Side-chain replacements in a nanobody modelled against a BLUF domain protein

The target was a BLUF domain-containing protein from Hymenobacter.

Target sequence: MKTYRLIYASTAARPLGPAEFERLLMQARIYNFSEGIGGLLLRAGGQFLEVLEGPEPAVAALYARIAADPRHVAVHTLEAAAVRGPLFRAASLGFAEVEPAALGRLTAYLDPAHRRALLPQGYDEQEIIADLLLEFVELHCPHVLGQPGDGAATYPQRSQYV

Starting nanobody, numbered sequentially along the chain: QVQLQESGGGLVQAGGSLRLSCAAAGRINSNILMGWFRQAPGKEREFVGTMDWSGDLTYYADSVKGRFIISRDNAKNTVYLQMNSLKPEDTAVYYCAALDYESVRGSLVEYWGQGTQVTVSS

The two are predicted to dock like this:
Amino acid sequence: MKTYRLIYASTAARPLGPAEFERLLMQARIYNFSEGIGGLLLRAGGQFLEVLEGPEPAVAALYARIAADPRHVAVHTLEAAAVRGPLFRAASLGFAEVEPAALGRLTAYLDPAHRRALLPQGYDEQEIIADLLLEFVELHCPHVLGQPGDGAATYPQRSQYV
Amino acid sequence: QVQLQESGGGLVQAGGSLRLSCAAAGRINSNILMGWFRQAPGKEREFVGTMDWSGDLTYYADSVKGRFIISRDNAKNTVYLQMNSLKPEDTAVYYCAALDYESVRGSLVEYWGQGTQVTVSS
Repeated sequence: MKTYRLIYASTAARPLGPAEFERLLMQARIYNFSEGIGGLLLRAGGQFLEVLEGPEPAVAALYARIAADPRHVAVHTLEAAAVRGPLFRAASLGFAEVEPAALGRLTAYLDPAHRRALLPQGYDEQEIIADLLLEFVELHCPHVLGQPGDGAATYPQRSQYV
Repeated sequence: QVQLQESGGGLVQAGGSLRLSCAAAGRINSNILMGWFRQAPGKEREFVGTMDWSGDLTYYADSVKGRFIISRDNAKNTVYLQMNSLKPEDTAVYYCAALDYESVRGSLVEYWGQGTQVTVSS
């Protein structure tokens, strides 16, 4: 089964209190766990960027639910494609609060209108997107990559970027 | 560190019941998600059900809803899967899994048990 990656950005429709956001995040983690969806949610103030990876039907269904959620607006897709393998651990959802300027730059670099200016000749667009994401995570929020526990089986790693 | 050990698997006739246990040893955080997965021969691992540590949030695969019940005993650090009305299609290795989010904004550590065989005969 191929891994499907979807990246979107959005804006909160209104502020969420800390307790309400934590419940939303736990509910999302349970859903991702149940559907084998891995991912990352980044927040800076009222701005969001989320990466979803998993089986295409599951990711598509989740994104339809996300896009219909009235708690945010200006939802727009930055990537939606089959990829060789996931960047993030399956059945999980990492979270980080990041600097607004850093998130704004990442979002701009991932924007399809700007990516054609960033693509060197001969490179796969998906490799460039993966490199941007991994570089950002390593610099700003390395903890979101997750780690296997002792004695446990692990989900696939990022071997596709050899 | 958390270690997970499944038990309670075995052979059962169709229509029967089994209860699986998943004992968690080590440090347990309040943000842990516990869940059950299964893998039949030649098939991909599939989700069965999950529960947060408080027991407030549960979720089941459609194929097991109404037949399987997840419960917990926090004093024993144990999660159970009560499997009722078993079918031959439920034959699989059942795995306990845990996602330990040390805090809402903290690190993720993933744990899996070694699995326990459930065989449902016709």

All structures were computed, and changes in binding reflect a prediction model's assessment of each interface rather than measurement.

1. The first design combined Leu33Phe in CDR1 with Leu57Phe in CDR2, and predicted binding was sharply reduced. In the parent, both leucines lay against Met26 and Ile30 of a target helix, with Leu33 also reaching Arg29 and Phe33, and Leu57 reaching Gln27. The variant could not be placed with confidence. Larger, rigid rings may have crowded this surface.

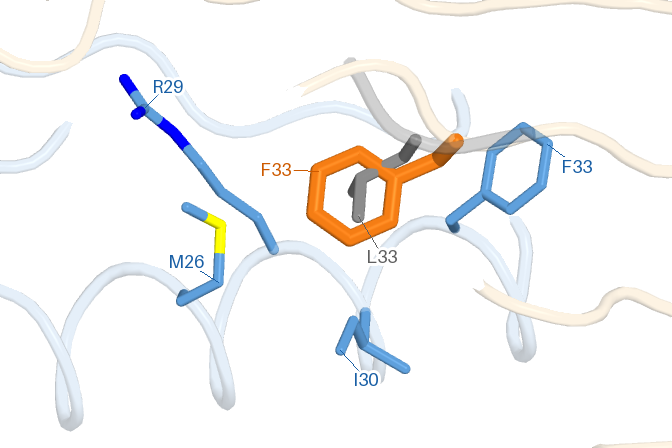
Leu33Phe beside target Met26, Arg29, Ile30 and Phe33, with the old side chain gray, the new one orange and target residues blue. Throughout, dashed lines are the polar contacts of just the one model drawn; the text counts only contacts that most of the models share.

2. Gly35Tyr in CDR1, Leu57Met, and the CDR3 replacements Val104Tyr and Arg105Phe together gave a large predicted loss. Gly35 had only grazed target Phe33, while Val104 had rested on target Glu22 and Arg105 on target Phe95. No reliable binding mode emerged. The added bulk at 35 or 104 may have been hard to accommodate, but neither was tested alone.

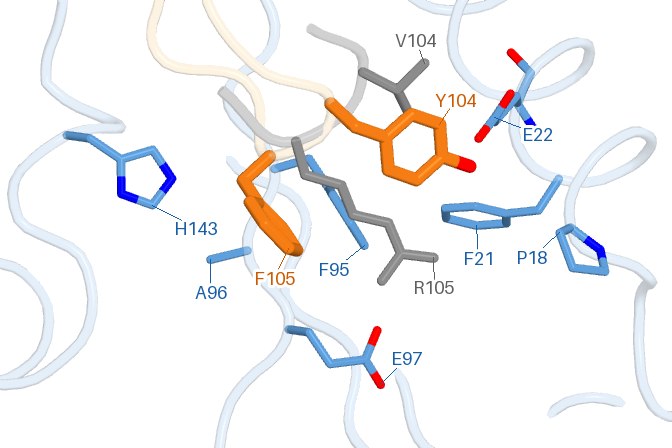
Val104Tyr and Arg105Phe overlaid on the parent's pose, near target Phe21, Glu22, Phe95 and His143.

3. With Asn31Asp and Gly35Arg, both in CDR1, the predicted effect was strongly negative. The original residues had made only marginal contact with target Met26 and Phe33, respectively. The model found no convincing arrangement for the variant, perhaps because charges were introduced beside nonpolar side chains.

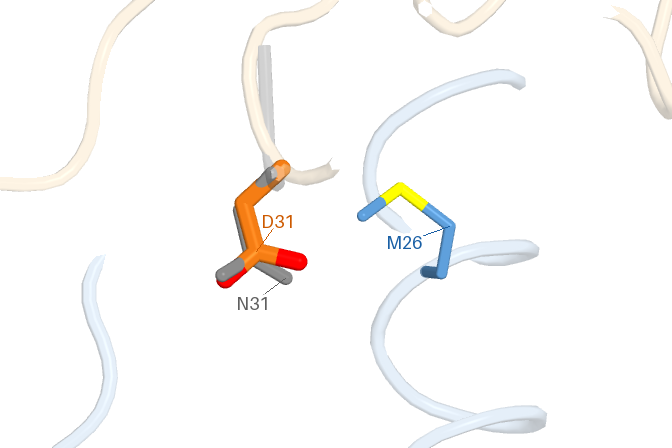
Asn31Asp overlaid on the parent's pose, near target Met26.

4. A design carrying Tyr59Phe in CDR2 and Leu99Gly, Arg105Thr and Val109Thr in CDR3 was a much poorer predicted binder. In the parent, Tyr59 had met target Ile30 and Ser34, and Leu99 had helped cover target Phe33. Glycine removed that side chain entirely, a plausible cost, although the uncertain pose left the individual effects unresolved.

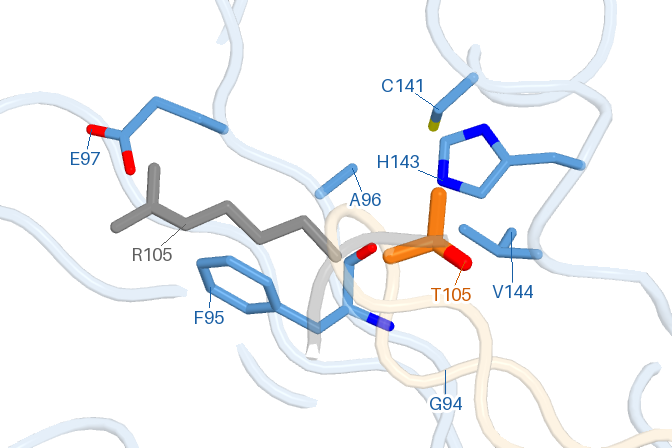
Arg105Thr overlaid on the parent's pose, near target Gly94, Phe95, His143 and Val144.

5. Leu33Ile, Gly35Ser, Tyr101Gln and Arg105Lys were jointly predicted to destabilize the complex severely. Tyr101, in CDR3, had lain against target Arg29 and hydrogen-bonded to the backbone of target Leu93. Glutamine can form hydrogen bonds but lacks tyrosine's reach and flat face. This may have mattered, though no dependable pose was available to show it.

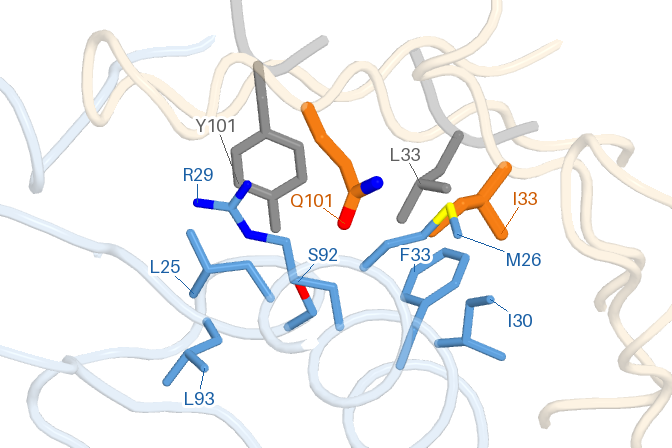
Leu33Ile and Tyr101Gln near target Met26, Arg29, Ile30, Phe33 and Leu93.

6. When Leu33Ile was paired with Asp52His in CDR2, predicted binding was reduced. Ile33 kept the contacts with target Arg29, Ile30 and Phe33 but lost Met26. That methionine was now met by His52, whereas Asp52 had only brushed target Ile30. The nanobody also shifted on the target, so the loss could not be traced to one contact.

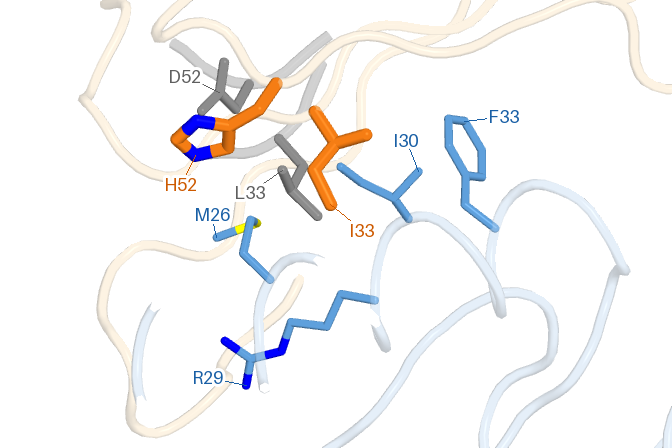
Leu33Ile and Asp52His beside target Met26, Arg29, Ile30 and Phe33.

7. The CDR3 pair Tyr101Phe and Ser107Gly produced a predicted loss. Ser107 had scarcely reached target His143, whereas Tyr101 had been hydrogen-bonded to target Leu93. The variant's placement was uncertain, but phenylalanine lacks the tyrosine hydroxyl, suggesting that a ring alone might not suffice there.

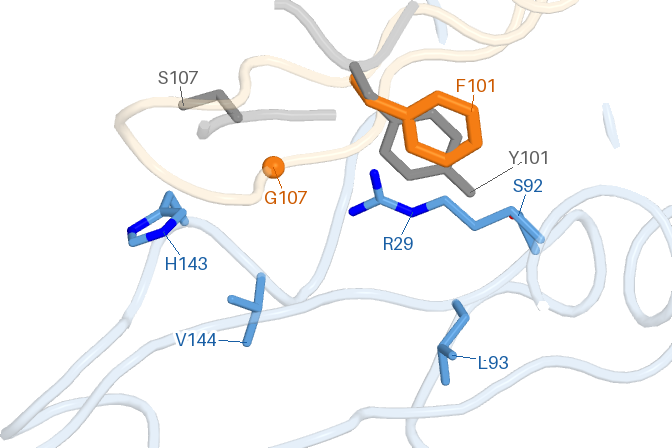
Tyr101Phe and Ser107Gly near target Arg29, Leu93 and His143.

8. Combining Tyr59Asn, Tyr101Val, Val109Trp and Tyr111Met greatly reduced predicted binding. The design gave up aromatic rings that had contacted target Ile30 and Ser34 (from 59), Arg29 (from 101) and Gly149 (from 111). It also added bulk where Val109 had skirted the target loop from Gln147 to Gly149. With no trustworthy pose, the cause remained open.

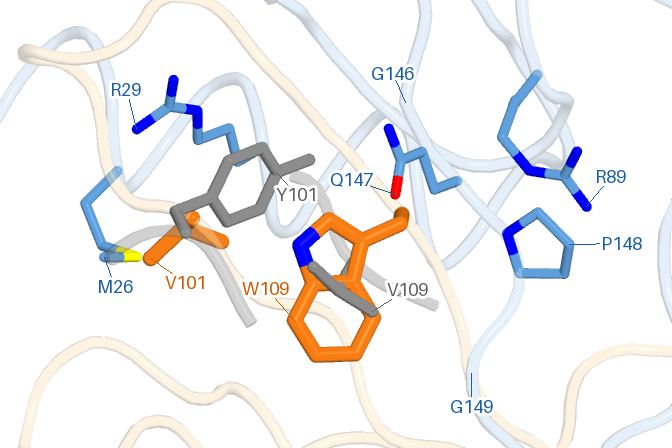
Tyr101Val and Val109Trp overlaid on the parent's pose, near target Arg29, Arg89 and Gln147 to Gly149.

9. Arg105Tyr and Leu108Phe in CDR3 greatly improved predicted binding. Arg105 had touched target Phe95 but sat near the like charge of target Arg43. Tyr105 removed that apparent repulsion, kept Phe95, and added packing against target Phe21 and Glu22, with a hydrogen bond to the latter. Phe108 retained leucine's main-chain hydrogen bond with target Gln147 and gained contacts with target Arg89, Ser92, Leu145 and Gly146. Elsewhere, Asp52 settled against target Ile30, and Ser107 bonded to the backbone of target His143. Both rings appeared to fill underused surface, although their contributions were not separated. This design became the parent.

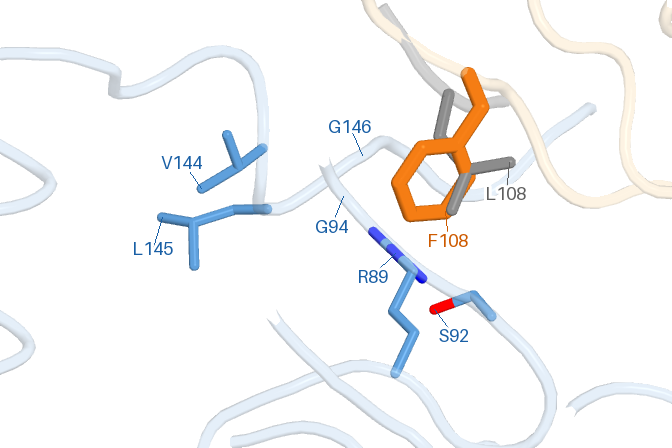
Leu108Phe among target Arg89, Ser92, Leu145 and Gly146.

10. Leu33Arg with Tyr101Leu made a far poorer predicted binder than the new parent. Arginine brought a positive charge to a position that had faced target Arg29, Ile30 and Phe33, while leucine could not supply Tyr101's side-chain hydrogen bond to target Leu93. Either could explain the loss, and the complex could not be modelled confidently.

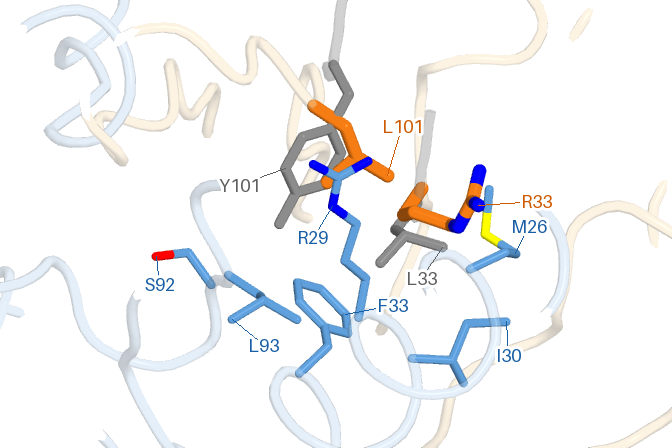
Leu33Arg and Tyr101Leu overlaid on the parent's pose, near target Arg29, Ile30, Phe33 and Leu93.

11. For Val104Met and Glu110Val in CDR3, the predicted effect was negative. Met104 kept valine's contacts with target Glu22, Leu25 and Arg29 and extended to Phe21. Val110 preserved the main-chain bonds with target Gln147 and Gly149 but lost glutamate's salt bridge to target Arg89. The bond from Ser107 to target His143 also disappeared. The polar losses probably outweighed the extra packing.

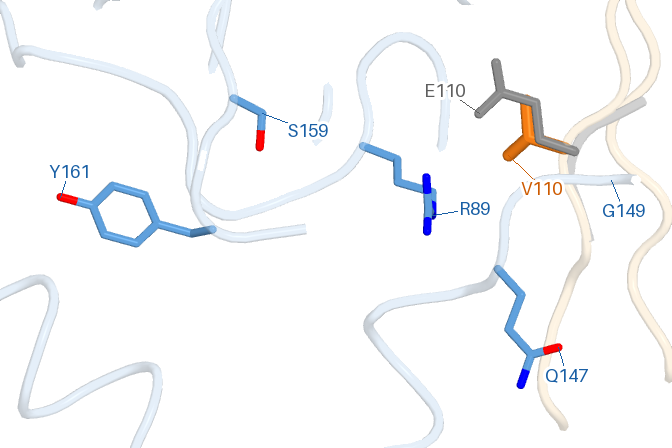
Glu110Val near target Arg89, Gln147 and Gly149.

12. Met51Gln in CDR2, together with Val104Pro, yielded a predicted gain. Met51 had made no consistent target contact, and Gln51 only grazed target Ile30. Pro104 lost target Leu25 but kept the packing on Glu22 and the backbone hydrogen bond to Arg29. Elsewhere, Thr50 gained contact with target Ile30, and the backbone of Tyr105 bonded to target His143. Proline may have stiffened CDR3 in a suitable shape, though it was not tested alone. Both replacements were carried forward.

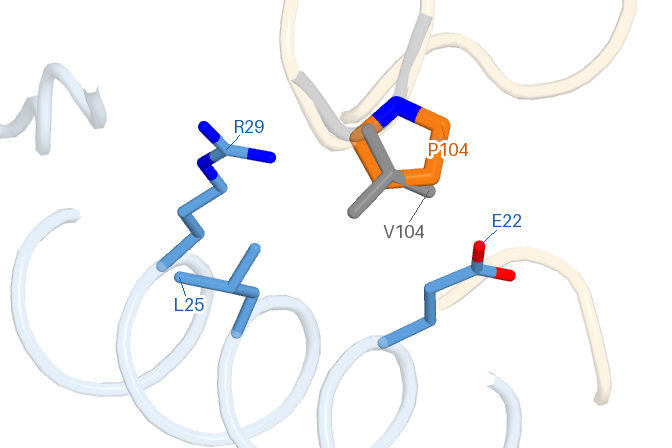
Val104Pro beside target Glu22, Leu25 and Arg29.

13. Leu33Val, Tyr59Val, Ser107Gly and Tyr111Gln gave a better predicted binder. Val33 exchanged target Arg29 for Met26 while keeping Ile30 and Phe33, and Val59 retained target Ser34 but relinquished Ile30 and Tyr31. Gly107 lost the hydrogen bond to target His143, and Gln111 only skimmed the loop around target Gly149. Framework Phe47 gained contact with target Phe33. Smaller side chains may have let the helix seat better, but the contacts did not clearly explain the gain. The tolerance of Gly107 here pointed to Tyr101Phe as the likelier cause of the loss in design 7. All four replacements entered the parent.

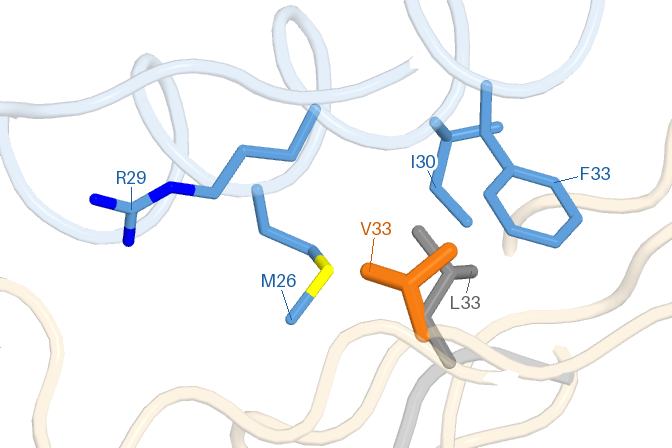
Leu33Val beside target Met26, Arg29, Ile30 and Phe33.

14. Gly35Ser and Leu57Asp caused a large predicted loss. Asp57 formed a salt bridge with target Arg23 but gave up leucine's packing on target Gln27 and Ile30. Ser35 now pressed on target Phe33, while Phe47 lost its contact with that ring. The new ion pair apparently did not make up for the disrupted packing along the helix.

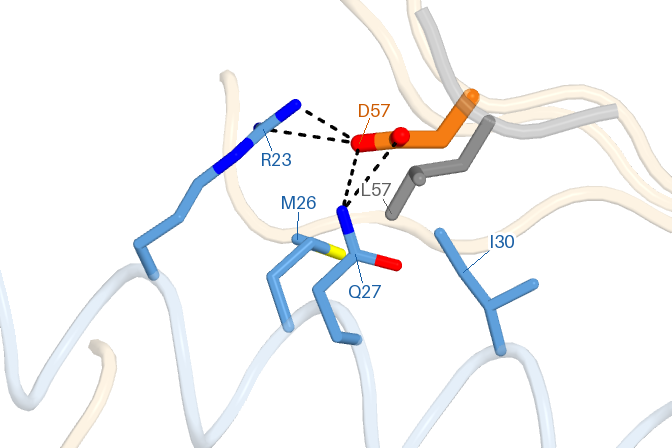
Leu57Asp near target Arg23, Met26, Gln27 and Ile30.

15. Asp52Ile and Phe108Ile were predicted to destabilize the complex markedly. In the parent, Asp52 had formed a salt bridge with target Arg23 and touched Met26 and Ile30, while Phe108 had spanned target Arg89, Ser92, Leu145 and Gly146. Isoleucine offered neither the charge nor the broad ring. Either deficit may have contributed, since the variant had no credible pose to examine.

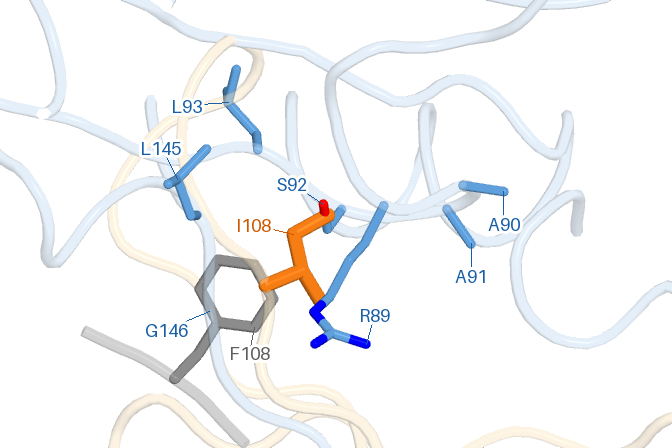
Phe108Ile overlaid on the parent's pose, near target Arg89, Ser92, Leu145 and Gly146.

Design 13 was the best overall, with a confidently modelled interface and much better predicted binding than the starting nanobody. It carried Leu33Val, Met51Gln, Tyr59Val, Val104Pro, Arg105Tyr, Ser107Gly, Leu108Phe and Tyr111Gln.

Final sequence: QVQLQESGGGLVQAGGSLRLSCAAAGRINSNIVMGWFRQAPGKEREFVGTQDWSGDLTVYADSVKGRFIISRDNAKNTVYLQMNSLKPEDTAVYYCAALDYESPYGGFVEQWGQGTQVTVSS

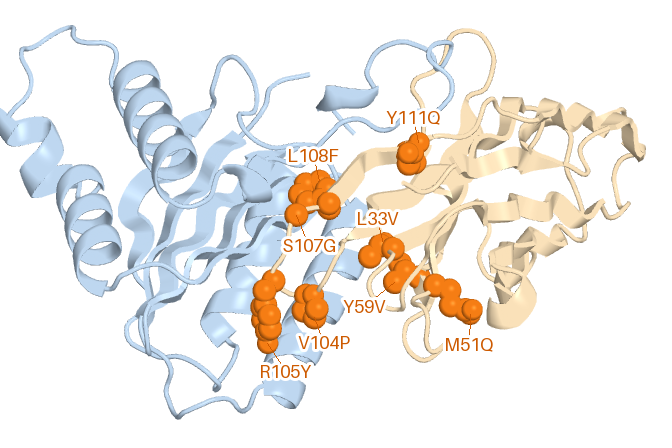
The final complex, with the target pale blue, the nanobody pale orange and side chains that differ from the start as orange spheres.

Against this target, the predictions favored close, largely nonpolar packing on the helix bearing Met26, Ile30 and Phe33. The nanobody supplied it through Val33, Thr50, Leu57, Val59 and Leu99, supported by framework Phe37 and Phe47. Nanobody Asp52 and Asp56 paired with target Arg23, and framework Arg45, Tyr95 and Trp112 met target Tyr155.

In CDR3, the predictions favored Tyr101 bonding to target Leu93, a compact residue such as proline at 104, tyrosine at 105 against target Phe21, Glu22 and Phe95, and phenylalanine at 108 beside target Leu145. They also favored Glu110 opposite target Arg89, with the main chain at 108 and 110 bonded to the target loop at Gln147 and Gly149.

The changes to avoid, on these predictions, were bulk or charge at nanobody position 33, any side chain at 35, and replacement of Asp52, Leu57 or Tyr101. Because every design combined several replacements, these preferences remained inferences, best supported where losses recurred, as at Gly35 and Tyr101.